Mutating a minibinder against a head-tail adaptor protein

The target is a head-tail adaptor protein from Alphaproteobacteria.

Target sequence: MDRRITLQRYTETRNAYNEVVMTWADLATVYAEVRQQGGREFLAAAQETASKRVVFFIRWYPGLTTADRIFYDGRLHNIVEVREIGRRDGVELHTVAAA

Starting binder: HRRARRQRRLLEELLRYLREGDSDEAIRALARARGRPVPEEPTEADFNRLVAALNPLKVAVARQEQ

Predicted starting complex, target first:
């Protein structure tokens, strides 16, 4: 079941005064298969899993790095590893998120 | 300058631990870098603080490359 995610990059832009302004810009909104990685992380409190490790599987998208991030389901996911699937067949984005 | 390189090394270390699934060591590395007590049993709150620090640290490193 595919979900929509937004890829973001911290990038240089210029304002009306030609000054450099750095901001998180949207690169694309793409479909992804989302797989929550289970684990014995920090499930100390009852009704919340505030910390999440999530893997996003998307179609090939060039140039993603751990400097990029994902916005999904109201949360920012920090990319900790980018894995290319096959030869440009797709990309696995391994992430961590907090509540 | 030395502070800039230290921030980059810290980010790389945190990402390495997180990639390897070693969240406890990532939390401890952040505490050491900030001069704070190193937790022996990191909590969920410690992990949330670590994750919350990643974006600002990535921003800081990116600005230094300007």
């Amino acid at each position: 079941m595919d979900r929509r995610i937004t890829l973001q990059r911290y990038t240089e832009t210029r304002n009306a005064y030609n000054e450099v302004v750095m901001t998180w810009a949207d690169l694309a909104t793409v479909y992804a298969e989302v797989r929550q990685q289970g684990g014995r992380e920090f499930l100390a409190a009852a009704q919340e899993t505030a910390s999440k490790r999530v893997v996003f599987f998307i179609r090939w998208y060039p140039g993603l790095t751990t400097a990029d991030r994902i916005f999904y389901d109201g949360r920012l996911h920090n990319i900790v590893e980018v894995r290319e699937i096959g030869r440009r067949d797709g990309v696995e984005l391994h992430t961590v998120a907090a509540a | 300058h030395r502070r800039a390189r230290r921030q980059r090394r810290l980010l790389e270390e945190l990402l390495r631990y997180l990639r390897e699934g070693d969240s406890d060591e990532a939390i401890r590395a952040l505490a050491r870098a900030r001069g704070r007590p190193v937790p022996e049993e990191p909590t969920e709150a410690d992990f949330n603080r670590l994750v919350a620090a990643l974006n600002p640290l990535k921003v800081a490193v990116a600005r230094q490359e300007q």

All structures and outcomes here are computed predictions, not measurements.

Is Leu18→Tyr/Glu44→Asp/Gln66→Phe bad news for binding? The starting binder's Leu18 makes a backbone hydrogen bond with target Arg53 and rests against Val80 and Val96; its Glu44 and Gln66 touch target Phe42 and Met22, respectively.

Yes, the prediction is very bad news, so the starting design remains the incumbent. The mutant cannot be placed reliably on the target. Tyrosine may crowd leucine's site, but any of the three mutations could be responsible.

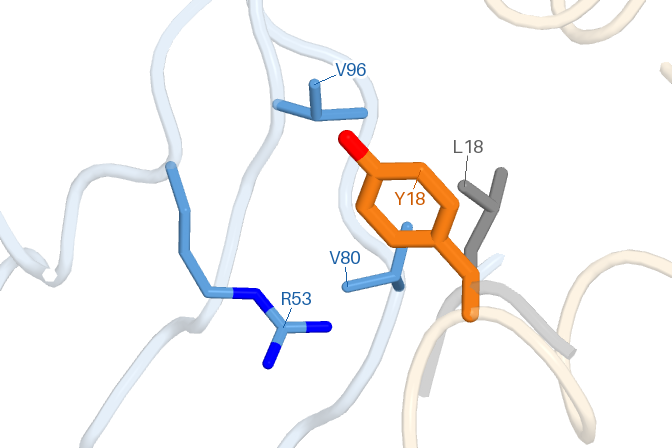
Leu18→Tyr beside target Arg53, Val80 and Val96, with the old side chain gray, the new one orange and target residues blue. Each close-up shows one of several predicted models, with close polar atoms joined by dashes; the discussion ignores those that don't recur across predictions.

How would binding shift with Ser23→Glu/Ala62→Arg? Binder Ser23 has no lasting partner, and Ala62 touches target Tyr10.

It would probably strengthen, and this mutant becomes the incumbent. Glu23 hydrogen-bonds to target Ser51 and forms a salt bridge with target Arg53. Arg62 keeps the Tyr10 contact and adds a hydrogen bond to its backbone. Longer polar side chains plausibly reach more partners, though neither mutation earns the credit alone.

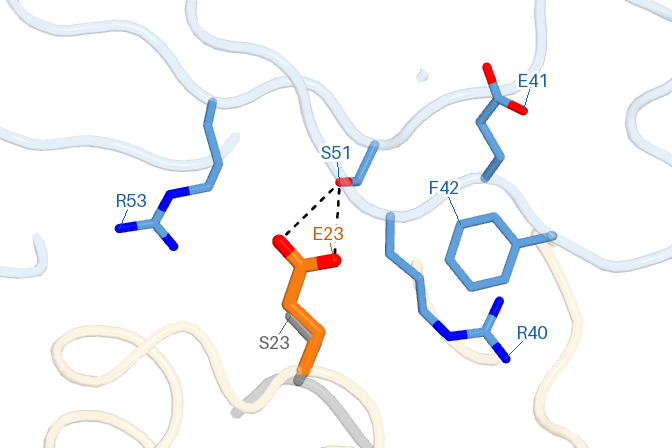
Ser23→Glu near target Arg40, Phe42, Ser51 and Arg53.

Would Leu54→Val/Leu57→Met/Val59→Ala mature affinity? Binder Leu54 touches target Asn78, Leu57 makes no consistent contact, and Val59 lies against target Tyr10 and Trp24.

No, predicted affinity erodes sharply, and the incumbent stays. No dependable binding arrangement emerges. Shortening two contacting side chains may remove needed packing.

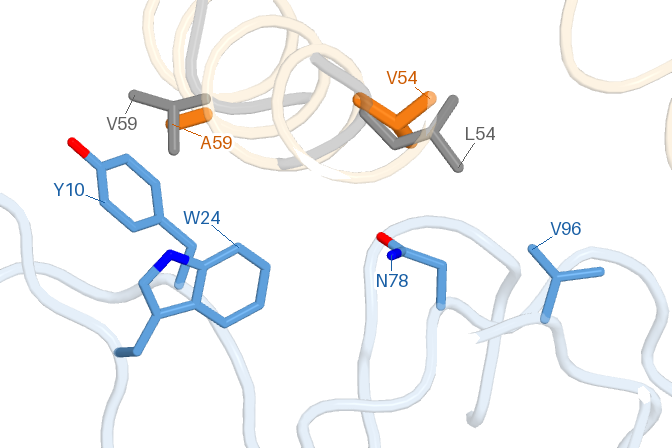
Val59→Ala and Leu54→Val with target Tyr10, Trp24, Asn78 and Val96.

If we swap in Ile27→Tyr/Lys58→Arg/Arg62→Val, does the binder hold on any differently? Its Ile27 grazes target Phe42, Lys58 hydrogen-bonds to the target backbone at Thr66 and Ile79, and Arg62 does so at Tyr10.

Yes, it is predicted to lose much of its hold, and the mutant is dropped. Arg58 keeps both bonds and adds target Ala67 and Asn78 as partners, but Val62 only packs against Tyr10, and Tyr27 finds no stable contact. Elsewhere the binder gains contacts with target Lys52, while its Asp24 loses a salt bridge to target Arg40 and its Leu18 leaves target Val96. The losses may outweigh the gains.

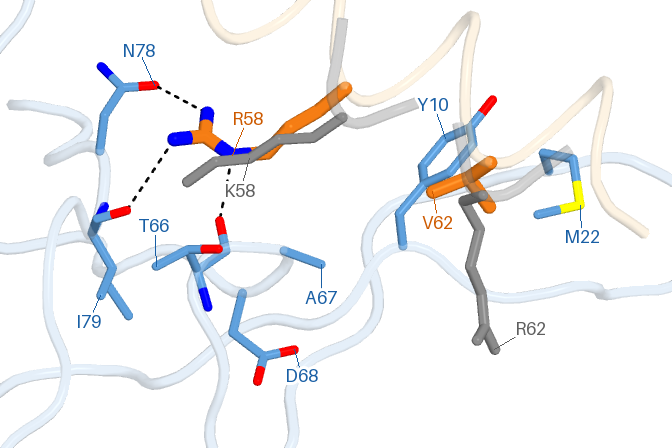
Lys58→Arg and Arg62→Val with target Tyr10, Thr66, Ala67, Asn78 and Ile79.

Is Glu23→Val/Val59→Ile expected to increase affinity? Binder Glu23 engages target Ser51 and Arg53, while Val59 meets target Tyr10 and Trp24.

No; a large decrease is expected, so neither mutation is kept. Val23 trades the polar bonds for packing against target Arg40, and Ile59 still touches both rings. A greasy residue may suit position 23 poorly, or isoleucine may fit awkwardly.

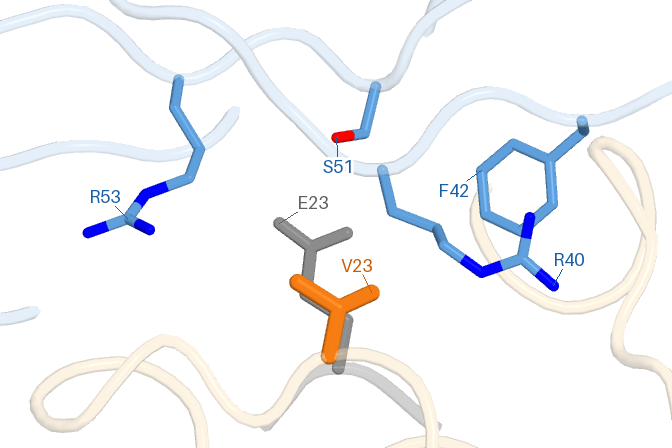
Glu23→Val near target Arg40, Phe42, Ser51 and Arg53.

Is Arg19→Glu bad news for binding? Binder Arg19, on the first helix, lies against target Glu81.

Yes, predicted binding weakens, and arginine stays. Glu19 still touches Glu81, bringing two negative charges together, so repulsion is the likely cause.

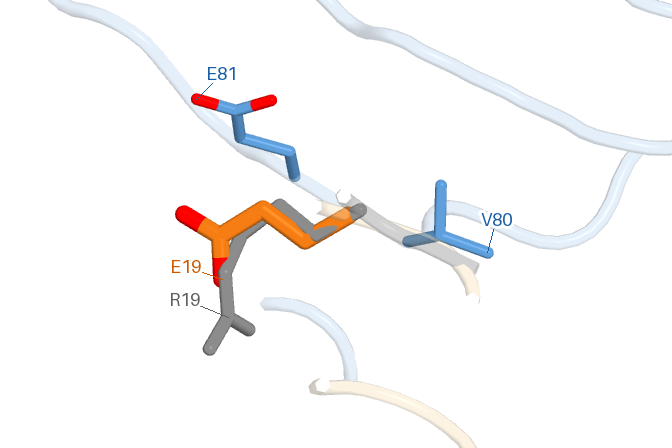
Arg19→Glu beside target Val80 and Glu81.

How would binding shift if the binder took on Glu20→Gln/Asn55→Glu/Val59→Thr? Its Glu20 has no regular partner, Asn55 brushes target Trp24, Arg69, Leu76 and Asn78, and Val59 touches target Tyr10 and Trp24.

It would probably strengthen, and all three mutations carry forward. Glu55 forms a salt bridge with Arg69 and both packs against and hydrogen-bonds to Trp24. Thr59 keeps both ring contacts, Gln20 stays unengaged, and binder Lys58 gains a hydrogen bond to target Asn78. The new charge pair is a plausible contributor, though this mutant does not isolate it.

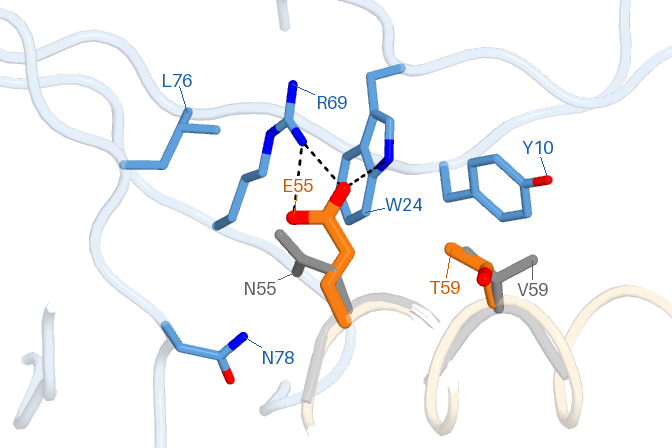
Asn55→Glu and Val59→Thr with target Tyr10, Trp24, Arg69, Leu76 and Asn78.

Would Val51→Tyr/Arg63→Trp count as affinity-maturing? Binder Val51 nestles against the target's Val96 to Ala98 stretch, and Arg63 hydrogen-bonds to target Tyr10.

No, modelled affinity falls steeply, and the incumbent stands. Tyr51 reaches target Asn78 and the Leu76 backbone but leaves Val96, while binder Asn48 loses target Ala98. Trp63 exchanges the Tyr10 bond for contact with target Met22. The bulky rings may disturb a close fit.

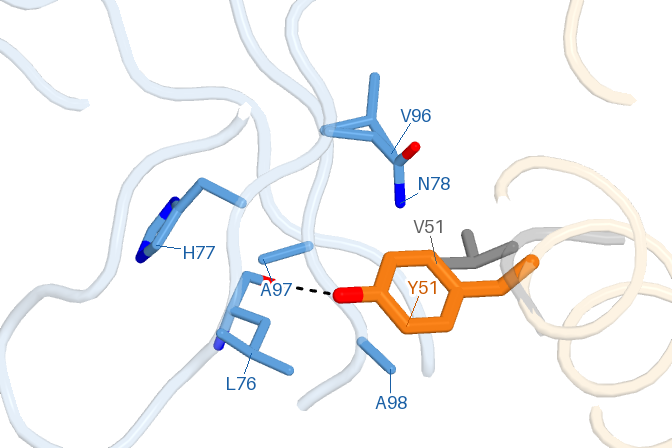
Val51→Tyr among target Leu76, Asn78, Val96, Ala97 and Ala98.

With Pro56→Ala, does the binder hold on any differently? Its Pro56 sits in the third helix without persistently touching the target.

Yes, it is predicted to hold on better, making this the incumbent. Ala56 has no steady partner either; binder Arg63 gains packing against target Tyr10, while Glu55 loses its hydrogen bond to target Trp24. Proline interrupts helical hydrogen bonding, so alanine probably steadies this contact-rich helix.

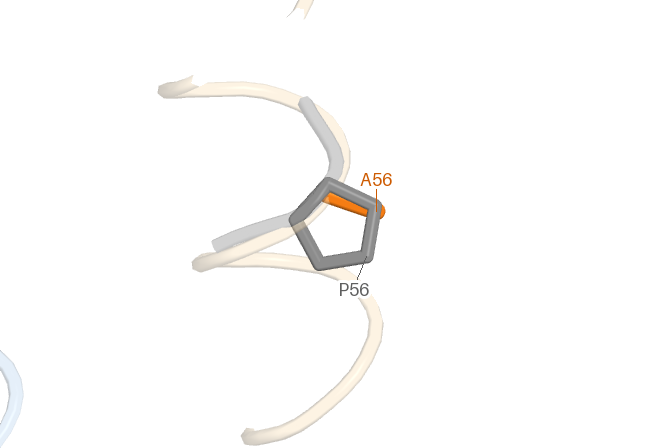
Pro56→Ala, with no target residue near enough to draw.

Is Ile27→Tyr expected to increase affinity? Binder Ile27 now rests against target Phe42.

No; essentially no change is expected, and isoleucine stays. Tyr27 lacks a sustained contact, suggesting that this bit of packing contributes little.

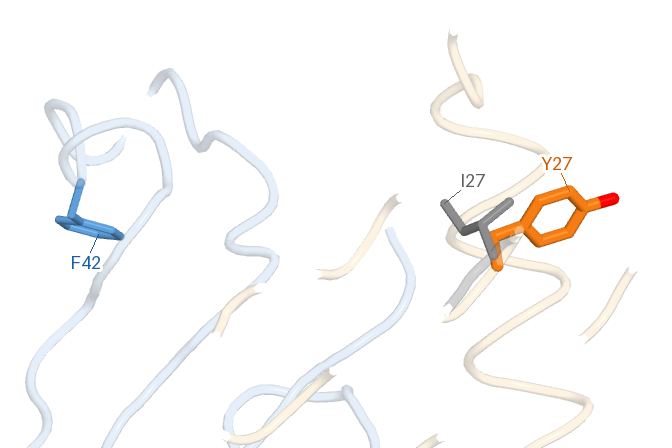
Ile27→Tyr with target Phe42.

Is Glu23→Gln bad news for binding? Binder Glu23 forms a salt bridge with target Arg53.

No, the prediction is neither good nor bad, and the incumbent remains. Gln23 has no stable partner, and binder Arg62 is no longer close to the like-charged target Arg9. The salt bridge appears dispensable, unless that relief offsets its loss.

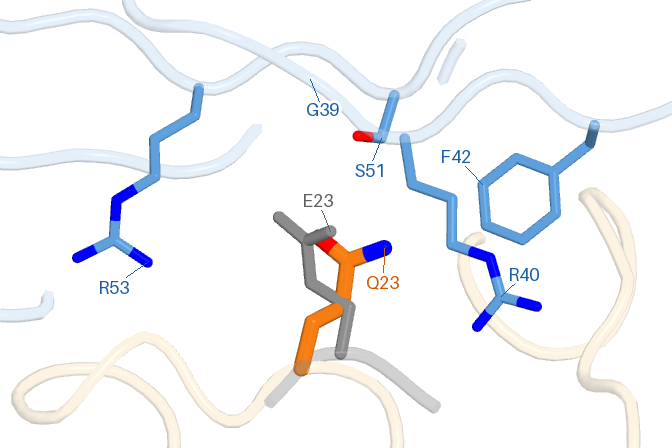
Glu23→Gln near target Arg40, Phe42, Ser51 and Arg53.

How would binding shift with Glu23→Val/Leu54→Val/Glu55→Gln? Binder Glu23 pairs with target Arg53, Leu54 touches target Asn78, and Glu55 engages target Trp24 and Arg69.

It would likely weaken greatly, so the mutant is set aside. All three replacements merely skim the target, and binder Leu18 loses its backbone bond with Arg53. Since position 23 can spare its charge, suspicion falls on valine there, the shorter residue 54 or the lost Arg69 bridge.

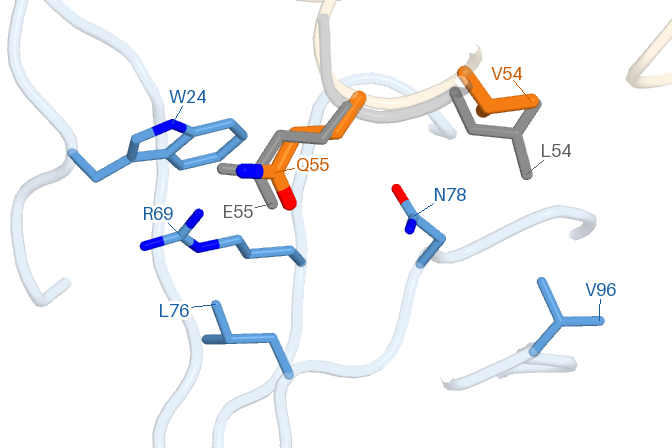
Glu55→Gln and Leu54→Val with target Trp24, Arg69, Leu76, Asn78 and Val96.

Would Asp24→Trp/Pro42→Lys/Glu55→Gln mature affinity? Binder Asp24 and Glu55 form salt bridges with target Arg40 and Arg69, respectively, while binder Pro42 grazes target Arg40 and Phe42.

No, computed affinity erodes badly, and nothing is kept. Binder Lys42 settles against target Phe42, but the new tryptophan finds no lasting partner, Gln55 makes only glancing contacts, and binder Lys58 loses its bond to target Asn78. Losing both salt bridges probably hurts.

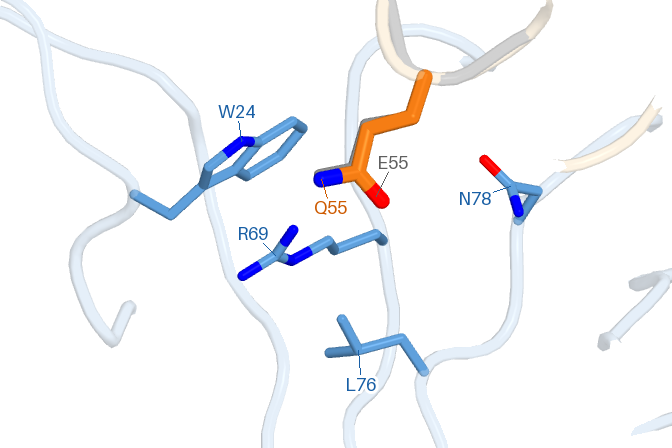
Glu55→Gln beside target Trp24, Arg69, Leu76 and Asn78.

If we swap in Leu18→Phe/Glu23→Pro/Asn48→Tyr, does the binder's hold change? Its Leu18 meets target Arg53 and Val80, Glu23 pairs with that same arginine, and Asn48 touches target Ala98 and hydrogen-bonds to the Ala99 backbone.

Yes, its predicted hold is far weaker, and the incumbent stays. There is no trustworthy placement from which to read contacts. Proline might distort the second helix, or the two rings might not fit.

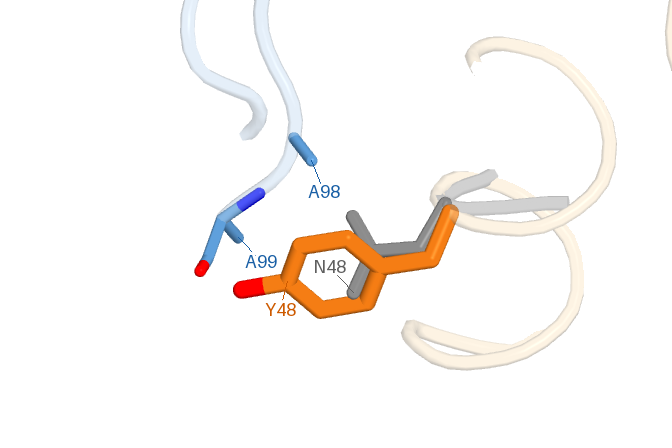
Asn48→Tyr, laid onto the incumbent's pose, beside target Ala98 and Ala99.

Is Leu18→Met/Thr59→Ala expected to increase affinity? Binder Leu18 contacts target Arg53 and Val80, while Thr59 touches target Tyr10 and Trp24.

No; a large decrease is expected, and both mutations are discarded. Met18 keeps leucine's contacts and adds target Val96, whereas Ala59 no longer reaches Trp24. That gap may matter, though flexible methionine could carry its own cost.

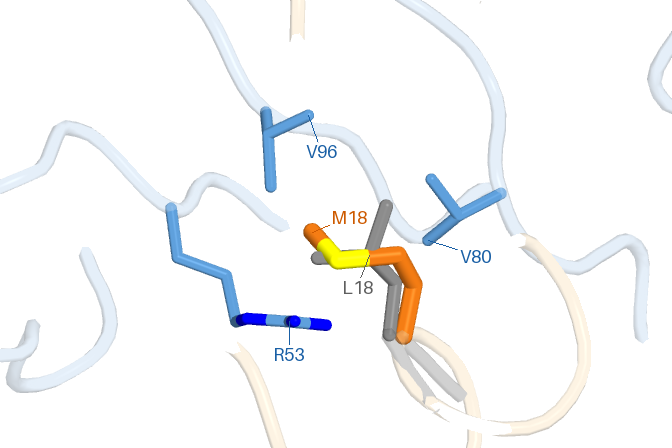
Leu18→Met beside target Arg53, Val80 and Val96.

Is Thr59→Lys bad news for binding? Binder Thr59 lies against target Tyr10 and Trp24.

No, predicted binding is about the same, so threonine stays. Lys59 touches both rings, presumably through its hydrocarbon stem, suggesting that more than one shape can serve here.

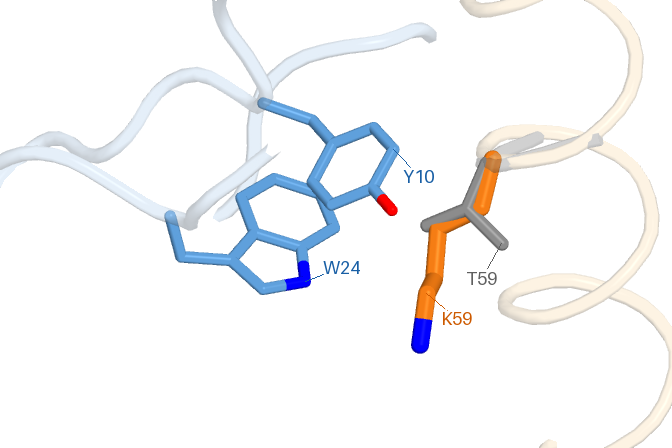
Thr59→Lys beside target Tyr10 and Trp24.

The best design carries Ser23→Glu/Ala62→Arg, Glu20→Gln/Asn55→Glu/Val59→Thr and Pro56→Ala, and is predicted to bind far better than the starting binder.

Final binder: HRRARRQRRLLEELLRYLRQGDEDEAIRALARARGRPVPEEPTEADFNRLVAALEALKTAVRRQEQ

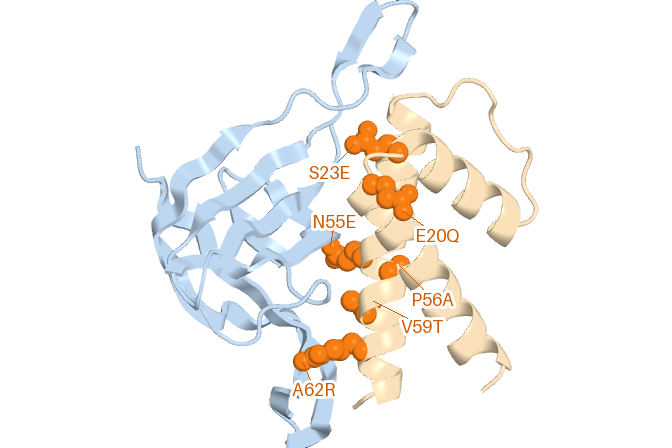
The final complex, with the target pale blue, the binder pale orange and the mutated side chains as orange spheres.

The predictions favor a proline-free third helix carrying most of the interface. Binder Phe47, Val51 and Leu54 supply hydrophobic packing around target Phe42, Val96 to Ala98 and Asn78. The favored binder also has an acid at 55 facing target Arg69, lysine at 58 bonding to the target backbone, a residue at 59 reaching both target Tyr10 and Trp24, and arginines at 62 and 63 bonding to Tyr10. On its other helices, it keeps leucine at 18 against target Val80, arginine at 19 by target Glu81, a polar residue at 23 and an acid at 24 for target Arg40.

The predictions argue most directly against an acid at binder position 19 and proline at 56. Less certainly, because these mutations come in groups, they disfavor aromatic rings at 18, 48 and 51, valine at 23, shortened side chains at 54 and 59, and removal of the charges at 24 and 55.